A binder for this site on RNA polymerase factor sigma-70 from Phycisphaerae must cover exposed aliphatic and aromatic side chains on neighbouring helices while also satisfying the polar groups around them, including the backbone of adjoining loops. The candidate is a helical minibinder of 72 residues. All structures and effects on binding described here are computed estimates, and none has been measured.

Target sequence: MKGLFAVTEPRSHDGQEVFEILVREHAGMLTAYLHSLLNNTSDVDDLFQETMVVAWRRLDDYDRARPFGLWLRGIARNLVLAHYRKGTSAPKWYSPEVLDALDTRFETLASDQGETFRERVDALLGCIQKLSDRLRQVIELAYGRGMSLRDIALTLNEQEVAVRKRAQRARNQLYNCLQNLNG

Starting design: MSRSERIAEAMLDFKNDKAEELKDALENGGSDEEIDEAAGNLAFAAFLVMEYERGDLPDEFVDEFARRYLRR

Modelled complex:
Amino acid sequence: MKGLFAVTEPRSHDGQEVFEILVREHAGMLTAYLHSLLNNTSDVDDLFQETMVVAWRRLDDYDRARPFGLWLRGIARNLVLAHYRKGTSAPKWYSPEVLDALDTRFETLASDQGETFRERVDALLGCIQKLSDRLRQVIELAYGRGMSLRDIALTLNEQEVAVRKRAQRARNQLYNCLQNLNG
Amino acid sequence: MSRSERIAEAMLDFKNDKAEELKDALENGGSDEEIDEAAGNLAFAAFLVMEYERGDLPDEFVDEFARRYLRR
């Protein structure tokens, strides 16, 4: 993932940082969404990467009044549909009508509740500032600098398992913080 | 095959079973509640696969999943 942003056309410094943070916030949701539509990890990984390339290239087309997660899933859905049309030896298990119905139900369960892109960014930045220094450091290294948990562990002179537990705690606290702002 | 690989396969199988349940509910005219529950189960299973692939699931949860799904 980190290399995709390095090979695409650069944007302003603040826009690139915000995009990378929001993509990483939604990466788990997008991976899960693609797993719900595709049978194997290889196709999920391929279409995830293609979704990120398209999103980066078309970021200026994104309607900032709409939730970023919905826009991202729309791109992924189109790529999944194209993947099904290119189907060679792998059978499709969804028709377009089933895919539309699935997307509607998944959006109901996985959508980010209609928040605008700007509101989402502000909420995320505010929630990051509420993390302890130790948790925020891991989030900034993982999402702001795109470091793997292994590389973070090496940088901090800590065991990878300890960094992994800290990252999970940070993500849980961010999730809880974002949920409280919505509710 | 390693334990880790067997767990990964079991989680993919679990997710694919939930995808079939959703497909069946949609194709058989399931109620909105049945479809919402099936979609939620699929989303949860897909999320488990994603979290396991990233190494982000708590060890206790992985051990409990393995106890329930690798032995049957």

In the starting model, the binder's helix 2 lies along the target's G28 to S36 and reaches L102 and F106, with its D32 and D36 forming salt bridges to the target's R105. Helix 1 meets the target's H35, L38, W93, A101 and L102. Each mutant is made from the best design so far and compared with it.

For the L42R mutant, the interface is predicted to be far weaker. The binder's L42, in helix 2, rests against the target's S36 and L102, whereas the arginine mutant has no reliable docked position. Burying a charge beside a leucine is probably too costly, and L42 stays.

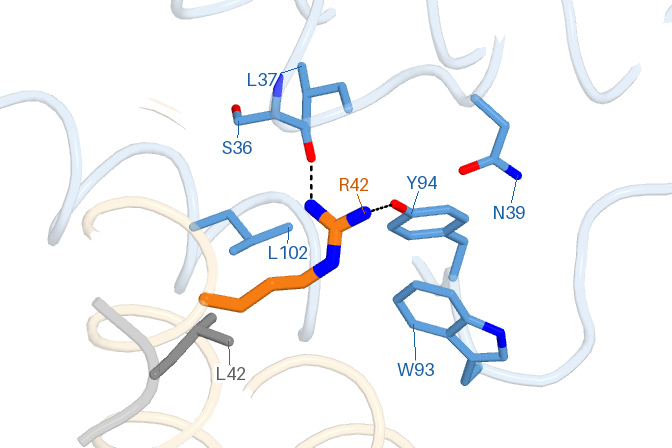
L42R near the target's S36, W93 and L102, with the old side chain gray, the new one orange and target residues blue. The close-ups each come from a single predicted structure, whose polar contacts are dashed; the text follows the consensus of the predictions, so the two can differ.

The call for K15Q/G55N is that predicted binding falls. The binder's K15, in helix 1, lies against the target's H35 and donates hydrogen bonds to the backbone of H35 and L38, while its loop residue G55 has no lasting contact. The mutant cannot be placed with confidence and is dropped. Loss of the lysine is a plausible cause, though replacing a loop glycine could also strain the binder.

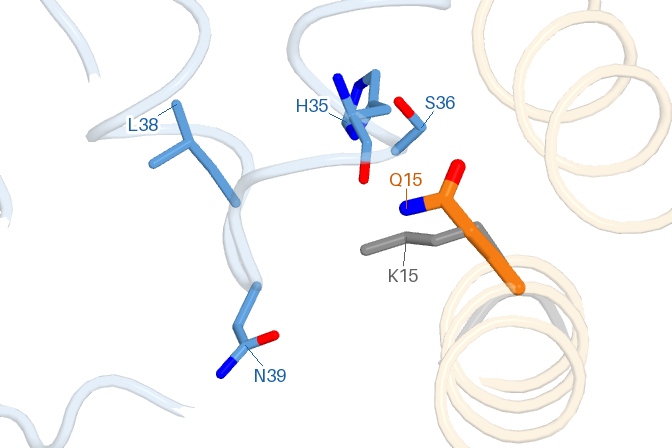
K15Q laid onto the earlier pose, beside the target's H35, S36, L38 and N39.

With M50A, the binder is predicted to hold the target more firmly. The methionine in helix 2 contacts the target's G28 and T31; alanine contacts T31 and A32, and the binder shifts. Its N16 gains a hydrogen bond to the backbone of the target's N39, its E51 reaches F117, and its R54 meets G28. The shorter side chain may let the helices seat better. M50A is carried forward.

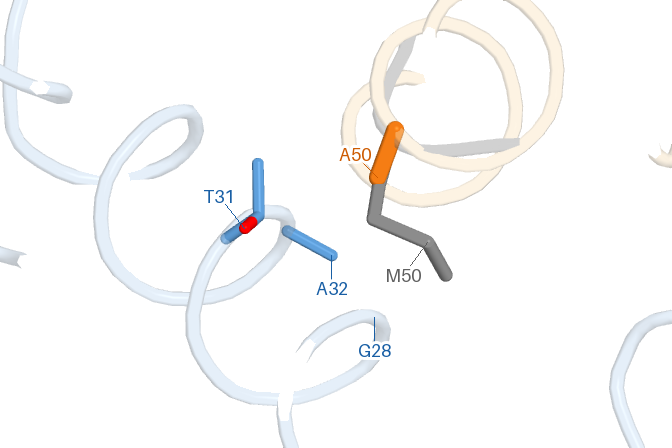
M50A beside the target's G28, T31 and A32, with the old binder laid onto the new pose.

Our model suggests that A46I/F47L severely hinders recognition of the target. In helix 2, A46 faces the target's A32, H35 and S36, and F47 sits among its M29, A32, F106, L109 and F117. No dependable complex emerges, so neither edit is kept. Isoleucine may crowd a tight spot and leucine may underfill a hydrophobic one, but the effects cannot be separated.

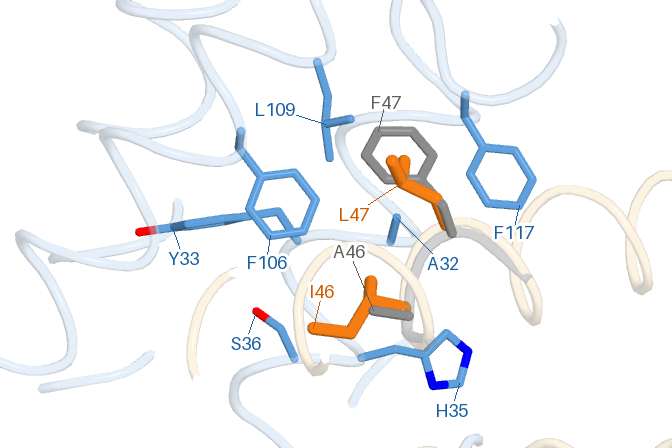
A46I/F47L laid onto the earlier pose, near the target's A32, H35, S36, F106, L109 and F117.

For A43G, the modelled interface is weaker. The methyl group of the binder's A43 touches the target's F106, and without it the docking becomes uncertain. Glycine removes a nonpolar contact and favors helix less, either of which could explain the result. A43 is retained.

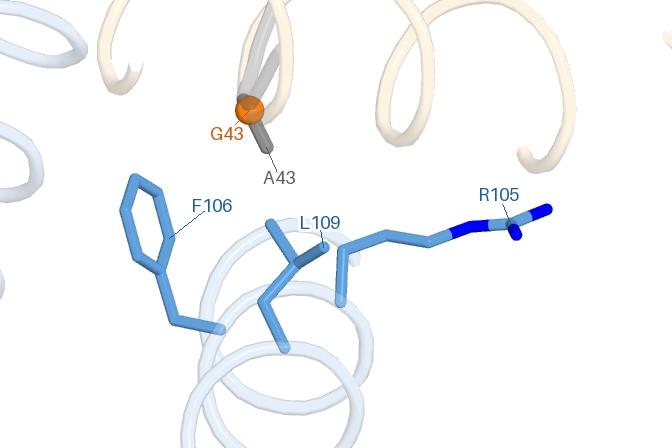
A43G laid onto the earlier pose, near the target's R105, F106 and L109.

For K23M/L42Y, predicted binding drops steeply. The binder's K23, in helix 1, has no persistent contact at this stage, while its L42 still meets the target's S36 and L102. The mutant finds no convincing pose and is discarded. As with arginine, the likely difficulty is a larger, more polar side chain at position 42, although K23M may contribute.

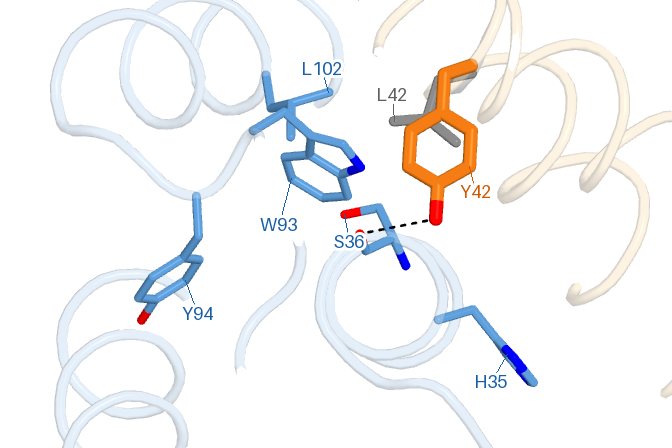
L42Y near the target's H35, S36, W93, Y94 and L102.

With L48F/E51K, the computed grip on the target is about the same. In helix 2, L48 grazes the target's F117 and E51 lies against it. Neither replacement keeps a steady contact, and as the pose moves, the binder's P58 leaves the target's V121. These contacts appear dispensable, and the best design so far is unchanged.

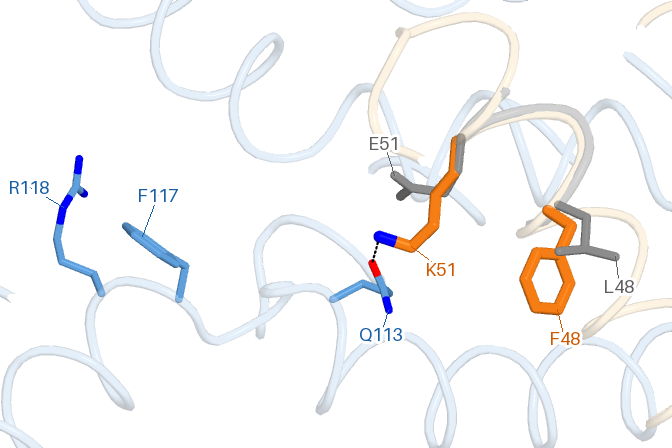
L48F/E51K near the target's Q113, F117 and R118.

The model suggests that K15G greatly impairs recognition. Glycine cannot reproduce the lysine's hydrogen bonds to the backbone of the target's H35 and L38, or its contact with H35, and no trustworthy pose remains. This lone edit suggests that K15 is an anchor, with its ammonium group suited to exposed carbonyl oxygens, though glycine may also loosen helix 1. The lysine stays.

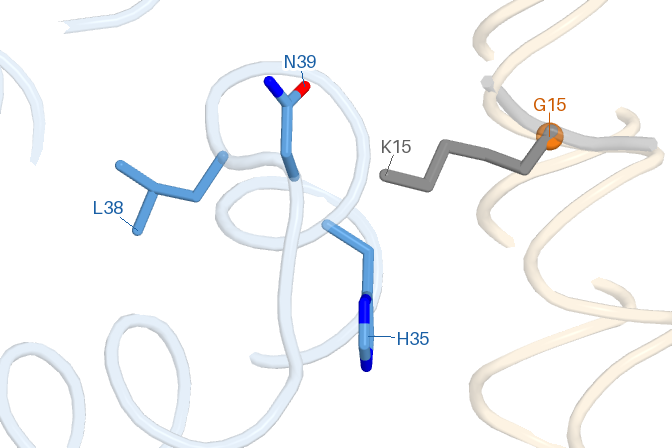
K15G laid onto the earlier pose, beside the target's H35, L38 and N39.

The K23I/L42M mutant is predicted to form a weaker interface. The binder's I23 now reaches the target's W93 and V98, and M42 gives up S36 to touch W93, V98 and L102. In the shifted pose, the binder's K15 and N16 gain hydrogen bonds to N39 and W93 respectively, but K15 no longer lies against H35, N16 loses the N39 backbone, and A46 leaves A32. The contacts do not clearly explain the decline, and both edits are set aside.

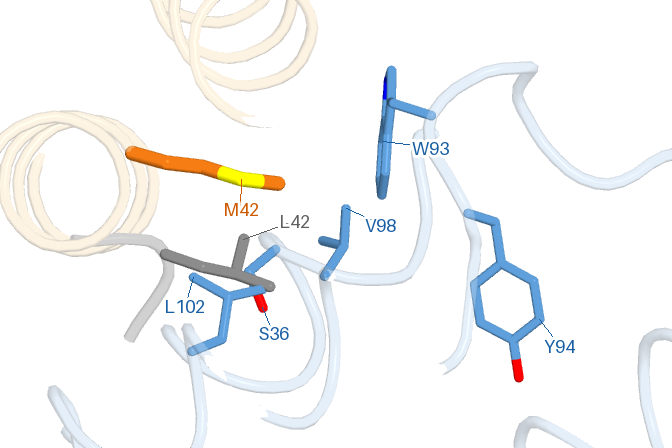
L42M among the target's S36, W93, Y94, V98 and L102.

The call for L48M/E51D is a rise in predicted binding. The binder's M48 settles against the target's F117, which leucine only brushed, and D51 preserves the glutamate's contact with the same ring. Flexible methionine often fits well against aromatics, but neither edit is tested alone. Both enter the best design so far.

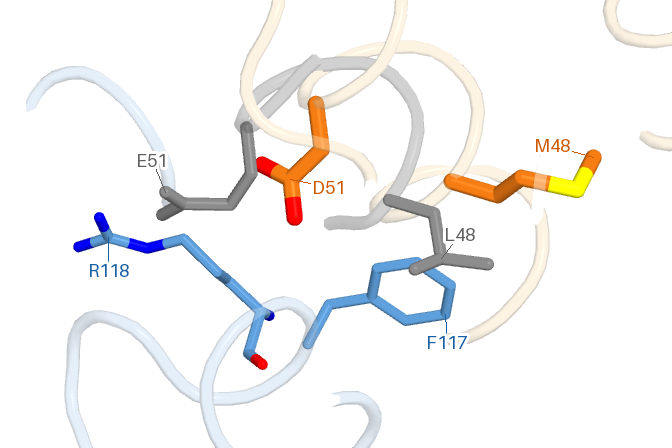
L48M/E51D beside the target's F117 and R118.

With A19G/A46G, the binder is expected to hold the target far more firmly. Its A19, in helix 1, contacts the target's W93, and its A46 contacts A32, H35 and S36; the glycines only skim these residues. The pose shifts, so that the binder's K15 trades side-chain contact with H35 for S36 and hydrogen-bonds to N39. Its N16 exchanges the N39 backbone for the side chain, and its L42 leaves S36. Removing methyl groups may allow a closer approach that improves this polar network, though the credit belongs to the pair. Both are carried forward.

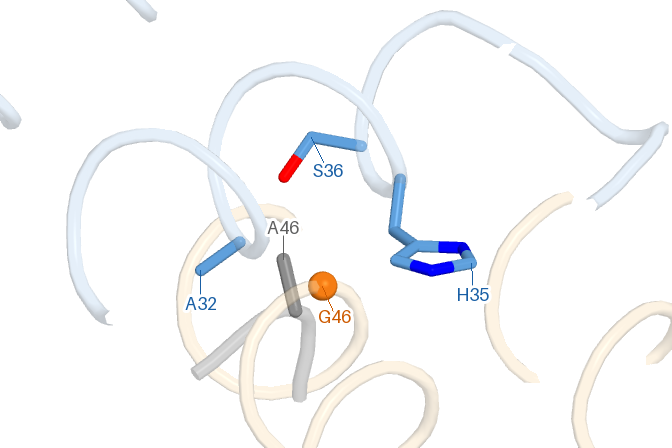
A46G facing the target's A32, H35 and S36.

Our model suggests that E20A/E53L leaves recognition essentially unaffected. In helix 1, alanine touches the target's W93 as glutamate does. In helix 2, L53 forfeits the hydrogen bond to the target's T41 and only brushes H35 and T41, while the binder's K23 gains one to the backbone of K92. Either the gain offsets the loss or neither matters much. The edits are not adopted.

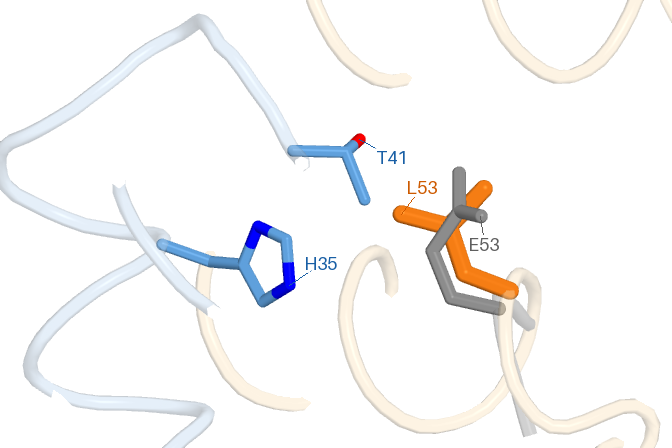
E53L near the target's H35 and T41, with the old binder laid onto the new pose.

For A39Y/E53L, the predicted interface is much weaker. The binder's A39, in helix 2, sits against the target's A101, and its E53 bonds to T41; the mutant has no well-defined placement and is dropped. Since E53L is tolerated alongside E20A, the likelier cause is a tyrosine too bulky for the alanine's place.

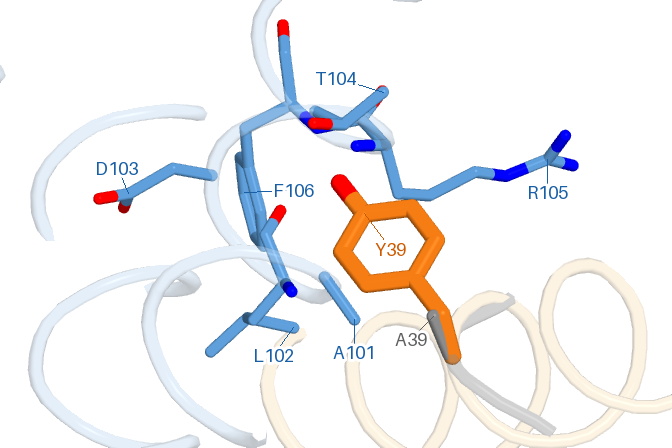
A39Y laid onto the earlier pose, beside the target's A101 to F106.

For E20F/A39W, computed binding falls sharply. The binder's F20 adds the target's K92 to its W93 contact. W39 leaves A101 for Y33, L102, F106 and F117 and hydrogen-bonds to S36. The binder moves, gaining nonpolar contacts along helix 1, but its K15 loses S36 and its N16 loses hydrogen bonds to N39 and W93. A large ring at position 39 again seems to disturb the seating, and neither edit is kept.

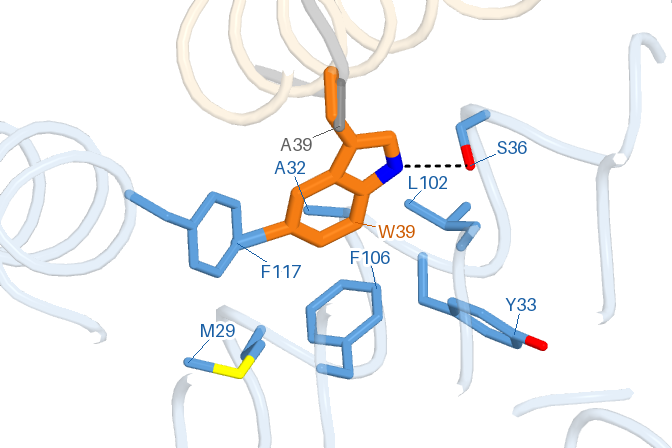
A39W near the target's Y33, S36, L102, F106 and F117, with the old binder laid onto the new pose.

With K15Q/L22M, the modelled hold is far looser. The binder's Q15 bonds to the backbone of the target's H35 and S36 but misses L38 and N39. M22, in helix 1, keeps V98 and loses A101. The binder's A39 gains R105 and its L42 backbone bonds to S36, yet N16 loses its bonds to N39 and W93, and F47 leaves L109. Shorter, neutral glutamine probably cannot sustain the lysine's network, although L22M may share the blame. The mutant is discarded.

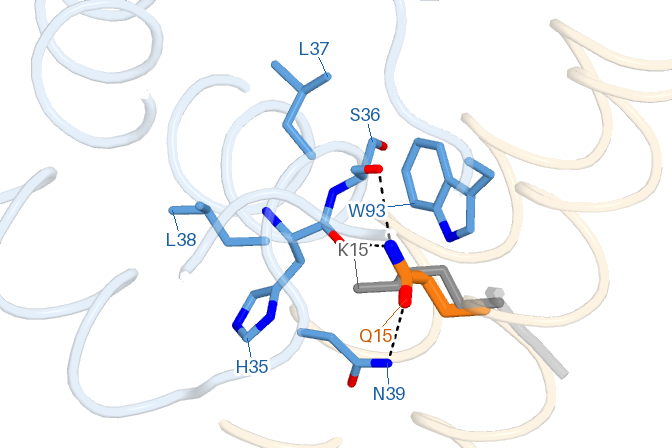
K15Q beside the target's H35, S36, L38, N39 and W93.

The model suggests that E20M/D36W makes little difference to recognition. The binder's M20 keeps contact with the target's W93. In helix 2, W36 replaces the salt bridge to the target's R105 with packing against T104, R105 and T108, and the binder's A39 also meets R105. Tryptophan against arginine may compensate for the lost ion pair. The edits are not retained.

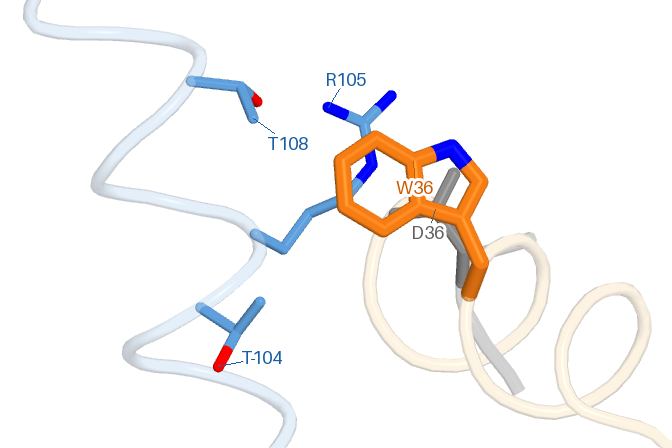
D36W against the target's T104, R105 and T108.

The best design overall carries A19G/A46G/L48M/M50A/E51D. It has a confidently modelled interface and is predicted to bind far better than the start.

Final design: MSRSERIAEAMLDFKNDKGEELKDALENGGSDEEIDEAAGNLAFAGFMVADYERGDLPDEFVDEFARRYLRR

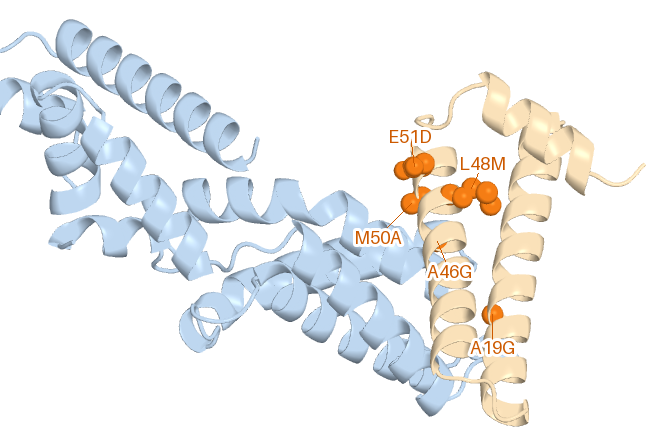
The final complex, with the target pale blue, the binder pale orange and side chains that differ from the start as orange spheres.

The predictions favor a binder with lysine at position 15, bonding to the target's N39 and the backbone of H35 and L38, supported by N16 bonding to N39 and W93. For nonpolar packing they favor leucine at 42 against the target's W93 and L102, alanine at 43 against F106, and probably phenylalanine at 47 among M29, A32, F106 and L109. Small side chains suit the close approaches: alanine at 39 and 50, and glycine at 19 and 46 as a pair. M48/D51 is favored jointly, although its F117 contact is not among those of the final interface. Positions 20, 36 and 53 appear more tolerant. The predictions argue against replacing K15, putting arginine or tyrosine at 42, introducing aromatics at 39, removing the methyl at 43, or combining a bulkier 46 with a smaller 47.